# Side-chain replacements in a minibinder against a PilZ domain-containing protein

The target is a bacterial PilZ domain-containing protein, possibly represented here by a single domain. Its site spans several strands and neighbouring loops, mixing methionines and aromatic rings with polar and charged groups.

Target sequence: MKTGDTGVEKRKYVRLDRSVMISYKKAGSSEGYDMTNTKDISKGGTFFFSNVSYPVGTELELLVNFPFRIGKERAKIICKVVNVIKKDKFYGIGVEFIKMDKTVLSELHLFIDNLKKKLGLE

Starting 70-residue minibinder: QEFLRNFKSYDELLEKMLSMDPEGRKLFKELKKKTKTKKERHKFYEKHQDKFSKLFEKHGEEFIKVLEEQ

Every structure and outcome below reflects a computed prediction of the interface, not a laboratory measurement. Each variant is compared with the parent, the best design so far. Numbered residues belong to the binder unless marked as the target's.

## Pro11 and Gln46

This variant has proline in place of Asp11, which hydrogen-bonds to target Asn51, and glutamine in place of Glu46, which salt-bridges target Arg74. If both replacements are made, the binder is predicted to bind worse.

Pro11 rests against target Asn51 without bonding, and Gln46 only grazes target Arg74. Losing two polar links, or straining the first helix with proline, may be responsible.

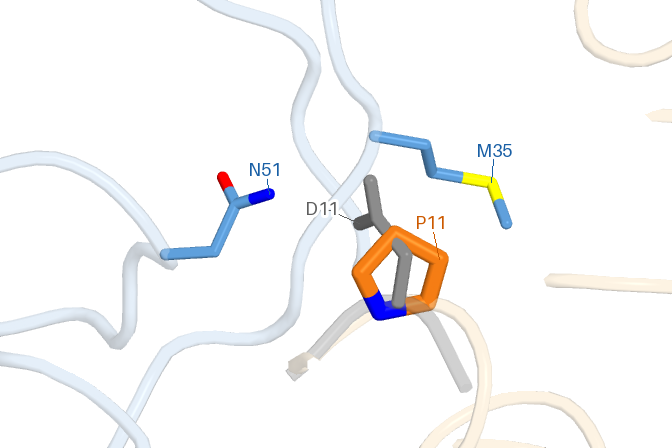
Proline (orange) in place of Asp11 (gray), with target Met35 and Asn51 (blue). Here and below, any dashes link polar atoms that lie close in one sampled model; the text follows the consensus of the predictions, so the two can differ.

## Leu45 and Ile46

In the third helix, leucine stands in place of Tyr45, which lies against target Met21 and Met35, and isoleucine in place of Glu46, the partner of target Arg74. I would call this a predicted loss for binding.

Leu45 retains only target Met35, and Ile46 meets target Arg74 without a complementary charge. Reduced methionine coverage and the missing salt bridge are plausible costs.

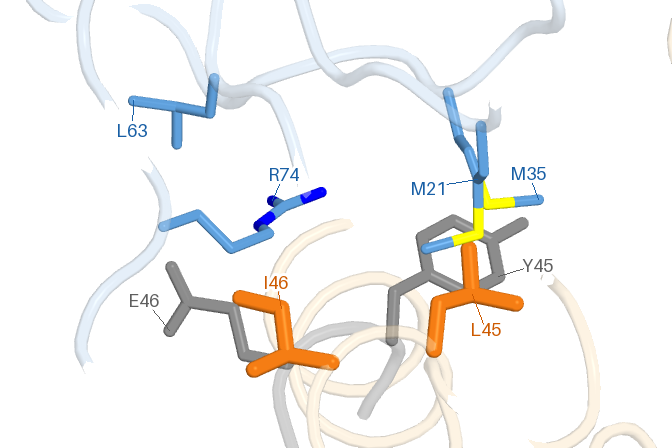
Leucine and isoleucine in place of Tyr45 and Glu46, with target Met21, Met35, Leu63 and Arg74.

## Arg10 and Asp61

Arginine in place of Tyr10 accompanies aspartate in place of Glu61, which skims target Asp17 and Arg18. From the first helix, Tyr10 hydrogen-bonds to target Thr36 and Asn37 and nestles against target Phe49 and Phe90. The prediction places this variant below the parent.

Asp61 bonds to the backbone of target Ser19, but Arg10 merely brushes target Asp34 and Asn51. A flexible cation probably suits this partly aromatic patch poorly.

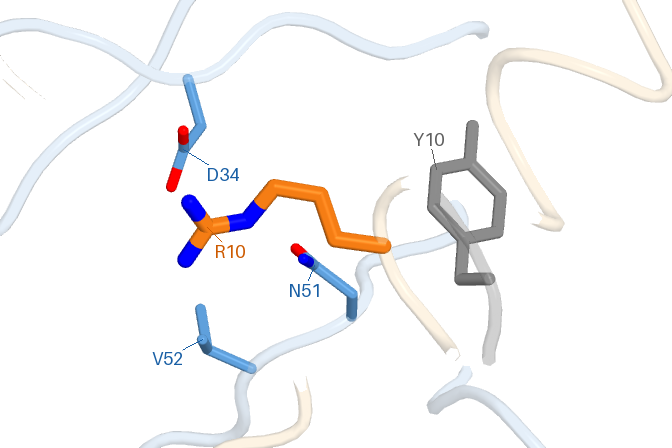
Arginine in place of Tyr10, with the parent overlaid on the new pose, near target Asp34, Asn51 and Val52.

## His11 and Val42

Histidine comes in place of Asp11, the partner of target Asn51, and valine in place of His42, which bonds to target Ser23 and Arg74 and touches target Tyr33. Of the two designs, the parent is the better predicted binder.

His11 bonds to target Asp34, Met35 and Asn51, whereas Val42 hardly reaches the surface and Lys38 loses its salt bridge to target Asp34. These losses apparently outweigh the added bonds.

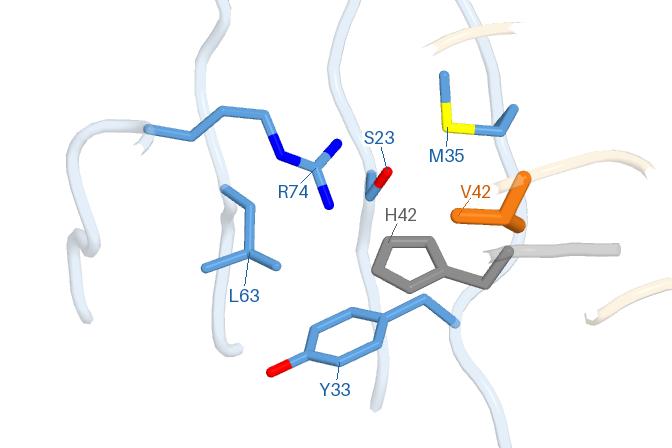
Valine in place of His42, with target Ser23, Tyr33, Met35, Leu63 and Arg74.

## Ser56 and Tyr57

Serine appears in place of Phe56, which covers target Ser19, Met21, Met35 and Asn37, and tyrosine in place of Glu57, which touches target Arg18. The computed change in binding is a decrease.

Ser56 bonds to target Ser19 and Asn37, and Tyr57 contacts target Arg18 and Pro67. Neither covers the methionines, suggesting that position 56 needs hydrophobic bulk.

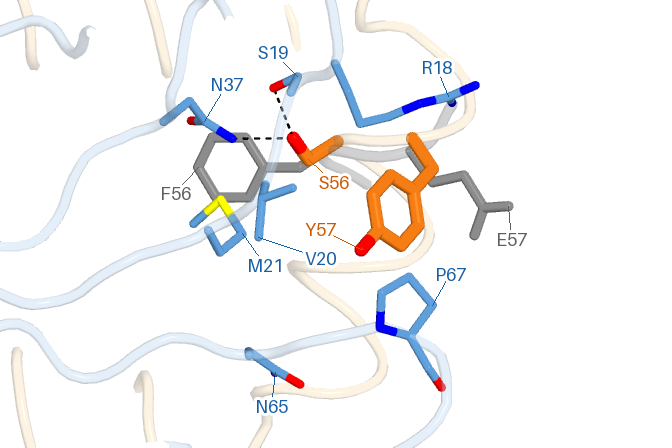
Serine and tyrosine in place of Phe56 and Glu57, with target residues including Arg18, Ser19, Met21, Asn37 and Pro67.

## Leu7 and Glu49

Leucine in place of Phe7, a loop residue against target Lys89 and Phe90, joins glutamate in place of Gln49, which contacts target Asn65 and Arg74. With these replacements, the binder is expected to bind about equally well, and the parent stays.

Leu7 makes little contact, but Leu13 reaches target Phe90, and Glu49 keeps both of glutamine's partners. Gains and losses may cancel.

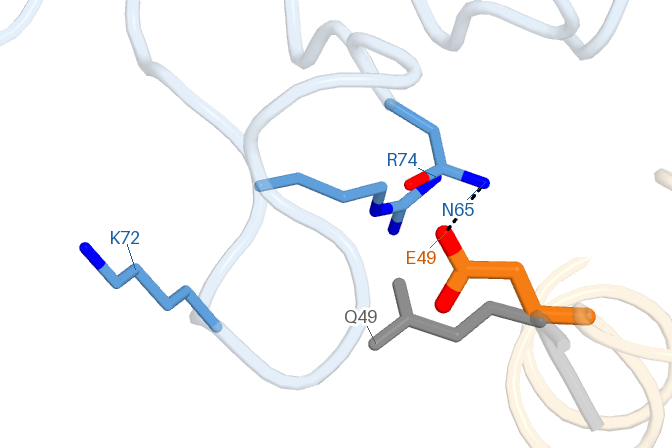
Glutamate in place of Gln49, with target Asn65, Lys72 and Arg74.

## Tyr52 and Val64

Here tyrosine sits in place of Phe52, which touches target Met21, and valine in place of Ile64, which lies against target Lys39 and Phe49. I would call this a predicted gain, and both replacements pass into the new parent.

Val64 keeps the same partners, while Tyr52 has no consistent target contact. Tyr10 adds packing against target Asn37, and Lys38 a bond to the backbone of target Gly32, but the contacts do not clearly explain the gain.

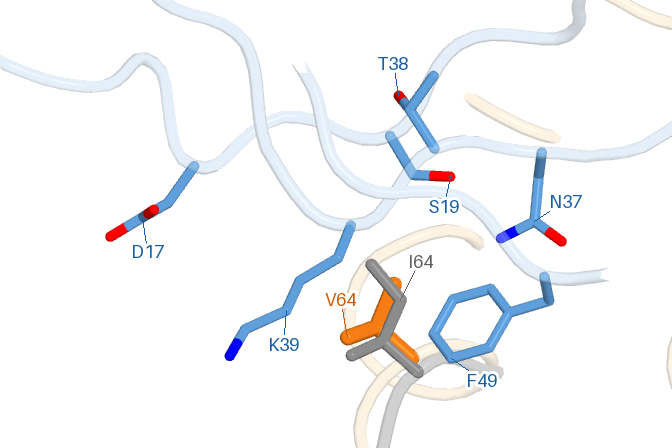
Valine in place of Ile64, with target Asp17, Ser19, Asn37, Thr38, Lys39 and Phe49.

## His38 and Gln57

Histidine stands in place of Lys38, which bonds to target Gly32 and salt-bridges target Asp34, and glutamine in place of Glu57, now only skimming target Arg18. Modelled binding falls far below the parent's.

His38 hydrogen-bonds to target Asp34 and Gln57 touches target Pro67, while His42 loses its bonds to target Ser23 and Arg74. Disruption of this polar cluster is a likely cause.

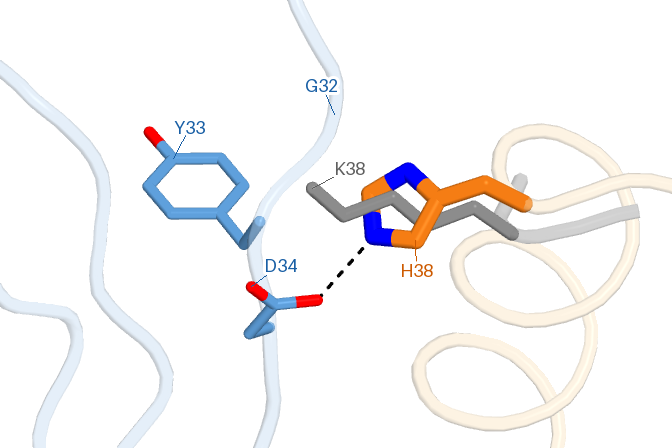
Histidine in place of Lys38, with target Gly32, Tyr33 and Asp34.

## Arg38 and Ala60

Arginine in place of Lys38, the partner of target Gly32 and Asp34, comes with alanine in place of Gly60, which grazes target Ser19. Between parent and variant, the prediction favors the parent by far.

Arg38 salt-bridges target Glu31 and Asp34, and Ala60 remains marginal. However, His42 leaves target Ser23 and Tyr10 leaves target Phe90, so the extra bridge may come at the expense of fit elsewhere.

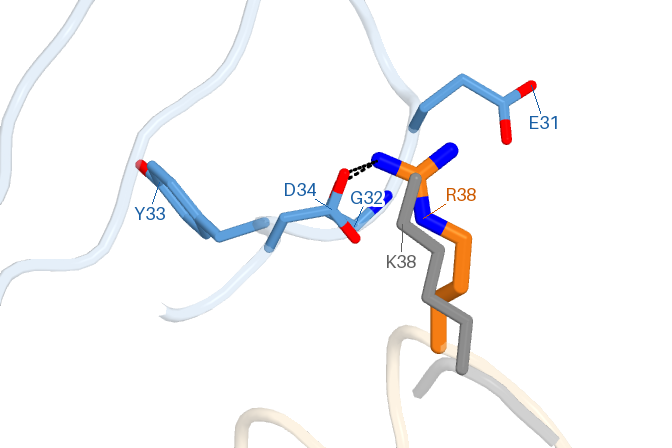
Arginine in place of Lys38, with target Glu31, Gly32, Tyr33 and Asp34.

## Ile8 and Asn41

This variant carries isoleucine in place of Lys8 and asparagine in place of Arg41, residues that lightly touch target Lys89 and Met35, respectively. Predicted binding decreases.

Ile8 settles against target Lys89 and Asn41 stays peripheral, but Phe7 loses its packing against target Lys89 and Phe90. Isoleucine may be displacing its neighbour.

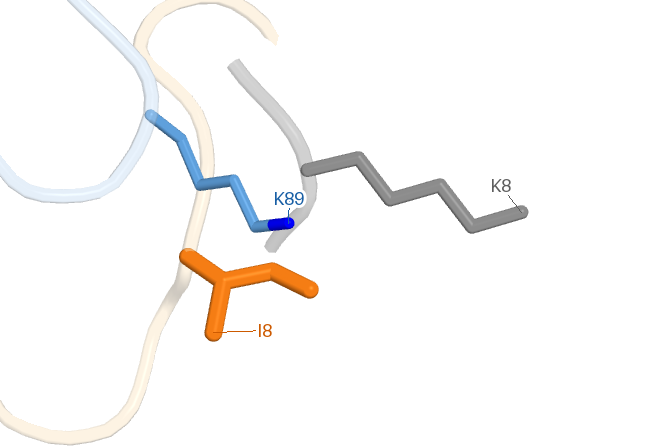
Isoleucine in place of Lys8, with the parent overlaid on the new pose, near target Lys89.

## Phe10 and Arg56

Phenylalanine comes in place of Tyr10, which bonds to target Thr36 and Asn37, and arginine in place of Phe56, which covers target Met21 and Asn37. If both are introduced, binding is predicted to be far worse.

Phe10 still meets target Thr36 and Phe49 but lacks tyrosine's hydrogen bonds. Arg56 bonds to target Asn37 yet brings charge beside target Met21. Either the missing hydroxyl or that charge could be costly.

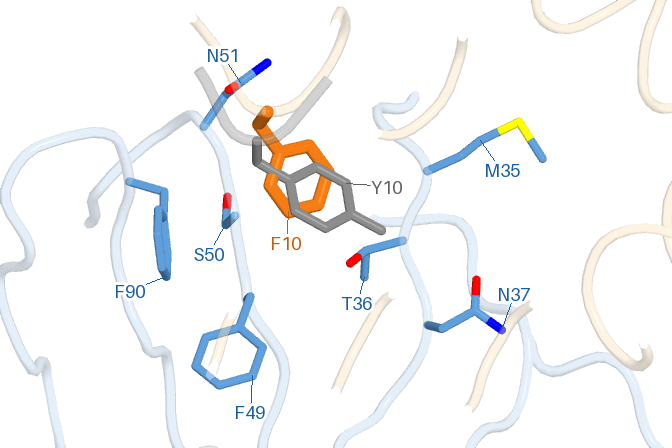
Phenylalanine in place of Tyr10, with target residues including Thr36, Asn37, Phe49 and Phe90.

## Phe11 and Gly45

Phenylalanine in place of Asp11, which bonds to target Asn51, accompanies glycine in place of Tyr45, which contacts target Met21, Met35 and Arg74. I would judge this a large predicted loss.

Neither new residue holds a lasting target contact, and the binder shifts. Glycine probably leaves a gap and loosens the helix, although Phe11 may also contribute.

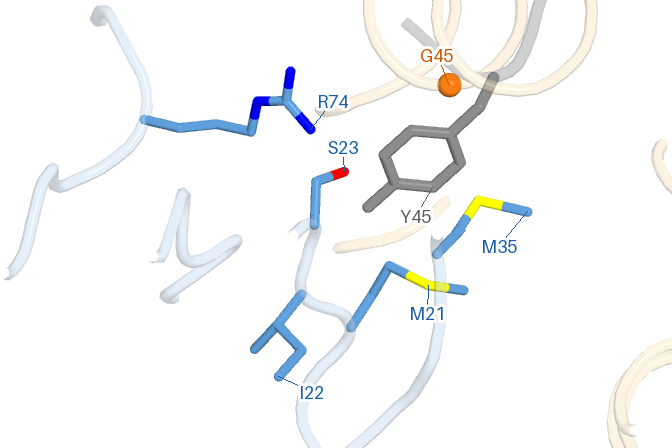
Glycine in place of Tyr45, with target Met21, Ile22, Ser23, Met35 and Arg74.

## Asp49 and Gln68

Aspartate appears in place of Gln49, which lies against target Asn65 and Arg74, and glutamine in place of Glu68, which salt-bridges target Lys39. The calculation puts this variant far below the parent.

Asp49 bonds to target Asn65 and salt-bridges target Arg74, but the binder moves and Gln68 scarcely reaches target Lys39. The shorter aspartate may pull the helix aside, or neutralizing position 68 may release its end.

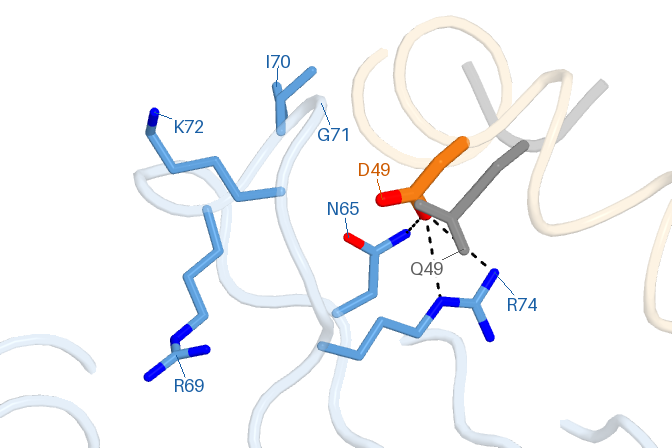
Aspartate in place of Gln49, with target residues including Asn65, Ile70 and Arg74.

## Arg42 and Met56

Arginine sits in place of His42, which bonds to target Ser23 and Arg74, and methionine in place of Phe56, which covers target Met21 and Asn37. Of the two designs, the variant is the better predicted binder, and it becomes the parent.

Arg42 salt-bridges target Glu31 and Asp34 and lies along target Gly32 and Tyr33, as Lys38 gives up contacts there. Met56 spreads across target Ser19, Val20, Met21 and Asn37. Charge pairing and flexible hydrophobic packing may both help, though their contributions cannot be separated.

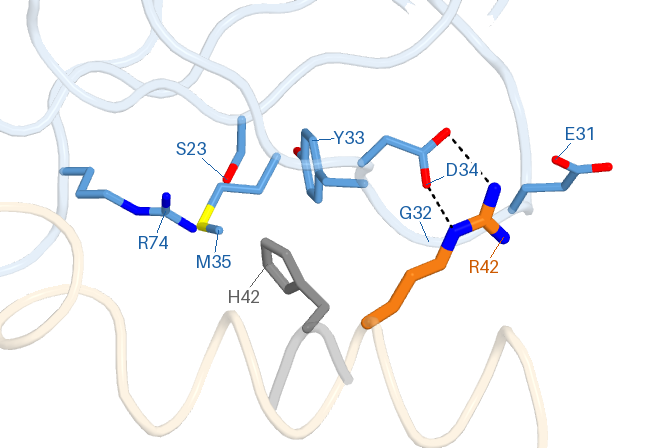
Arginine in place of His42, with target residues including Ser23, Glu31, Tyr33, Asp34 and Arg74.

## Trp64 and Val70

Tryptophan in place of Val64, which touches target Lys39 and Phe49, joins valine in place of Gln70, which touches target Phe90. The modelled effect on binding is a decrease.

Val70 keeps its partner. Trp64 bonds to the backbone of target Lys39 but trades target Phe49 for target Asp17 and Arg18, suggesting that it is too bulky for the original niche.

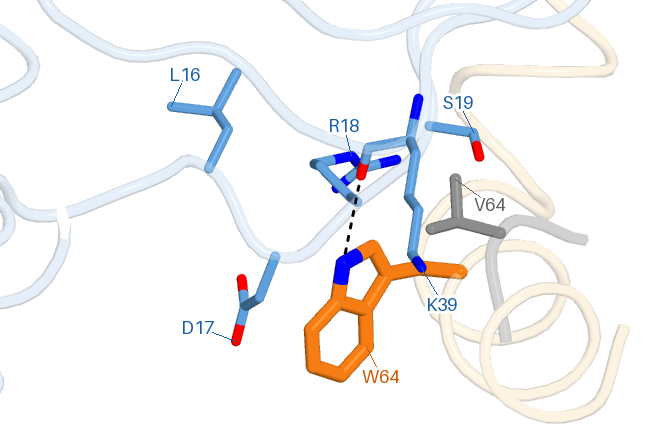
Tryptophan in place of Val64, with the parent overlaid on the new pose, near target Leu16, Asp17, Arg18, Ser19 and Lys39.

## Pro10 and Glu53

Proline stands in place of Tyr10, with its bonds to target Thr36 and Asn37, and glutamate in place of Ser53, which bonds to target Asn65. With both changes, the binder is expected to bind far worse.

No reliable arrangement emerges, so new contacts cannot be assigned. Proline removes both ring and hydroxyl and may distort the first helix.

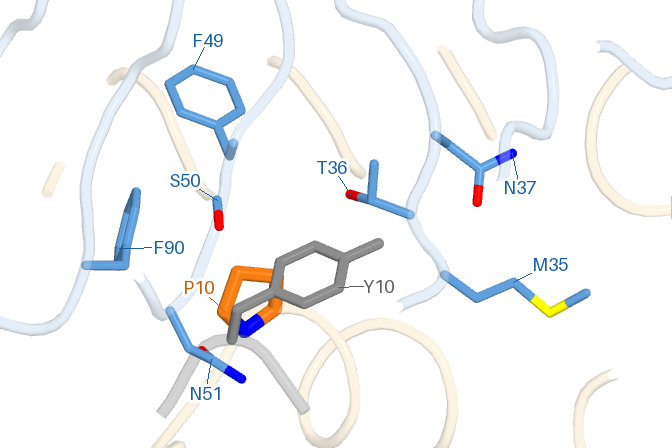
Proline in place of Tyr10, with target residues including Thr36, Asn37, Phe49 and Phe90.

## Glu10 and Asp68

Glutamate comes in place of Tyr10, which rests against target Phe49 and Phe90, and aspartate in place of Glu68, the partner of target Lys39. I would call this a large setback for predicted binding.

The binder's placement is too uncertain to describe contacts. A carboxylate presumably fits poorly beside the phenylalanines, and aspartate may fall short of the lysine.

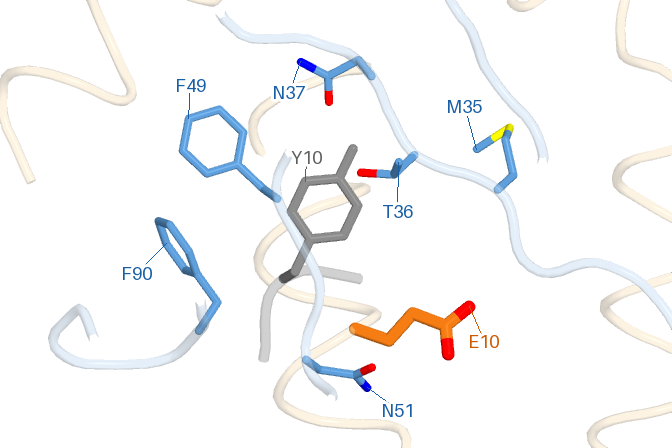
Glutamate in place of Tyr10, with target Met35, Thr36, Asn37, Phe49, Asn51 and Phe90.

## Gln10 and Arg45

Glutamine in place of Tyr10, which spans target Thr36, Asn37, Phe49 and Phe90, accompanies arginine in place of Tyr45, which touches target Met35. The prediction ranks this variant far below the parent.

In a shifted complex, Gln10 bonds to target Met35, Thr36 and Asn51, while Arg45 adds a salt bridge to target Asp34. Polar links apparently cannot make up for the two aromatic rings.

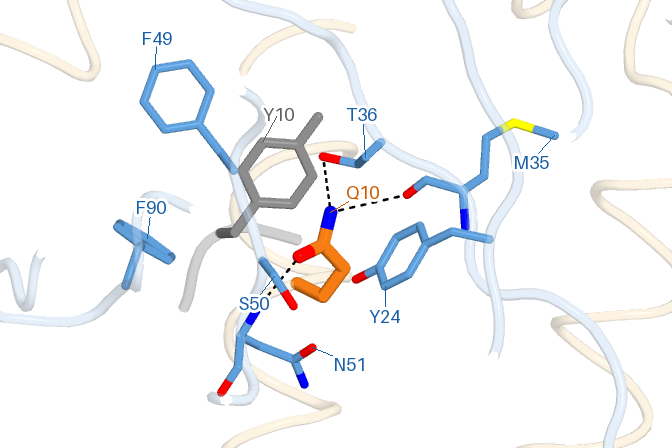
Glutamine in place of Tyr10, with target residues including Met35, Thr36, Phe49, Asn51 and Phe90.

## The resulting design and what the target favors

The best design has arginine in place of His42, tyrosine in place of Phe52, methionine in place of Phe56 and valine in place of Ile64. It is predicted to bind far better than the starting design, with a confidently modelled interface.

Final sequence: QEFLRNFKSYDELLEKMLSMDPEGRKLFKELKKKTKTKKERRKFYEKHQDKYSKLMEKHGEEFVKVLEEQ

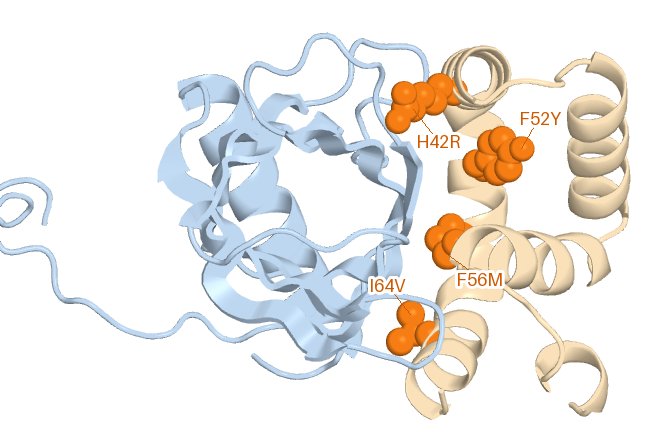
The final complex, with the target pale blue, the binder pale orange and the replaced side chains as orange spheres.

Because replacements come in pairs, preferences at single positions remain inferences. The predictions most consistently favor tyrosine at position 10, combining aromatic packing against target Phe49 and Phe90 with hydrogen bonds to target Thr36 and Asn37. Phe7, Asp11 and Leu67 support this region.

Along the third helix, they favor arginine at 42 facing target Glu31 and Asp34, tyrosines at 45 and 52 over target Met35, and a sizeable hydrophobic residue such as methionine at 56 over target Met21. Polar residues at 49, 50 and 53 engage target Asn65 and Arg74, while a compact hydrophobic residue at 64 and glutamate at 68 hold target Lys39.

The predictions disfavor proline in the first helix, loss of the ring at 45, small or charged residues at 56, great bulk at 64, and histidine or arginine at 38. An added hydrogen bond or salt bridge is not enough by itself, and is best weighed against the packing and placement it disturbs.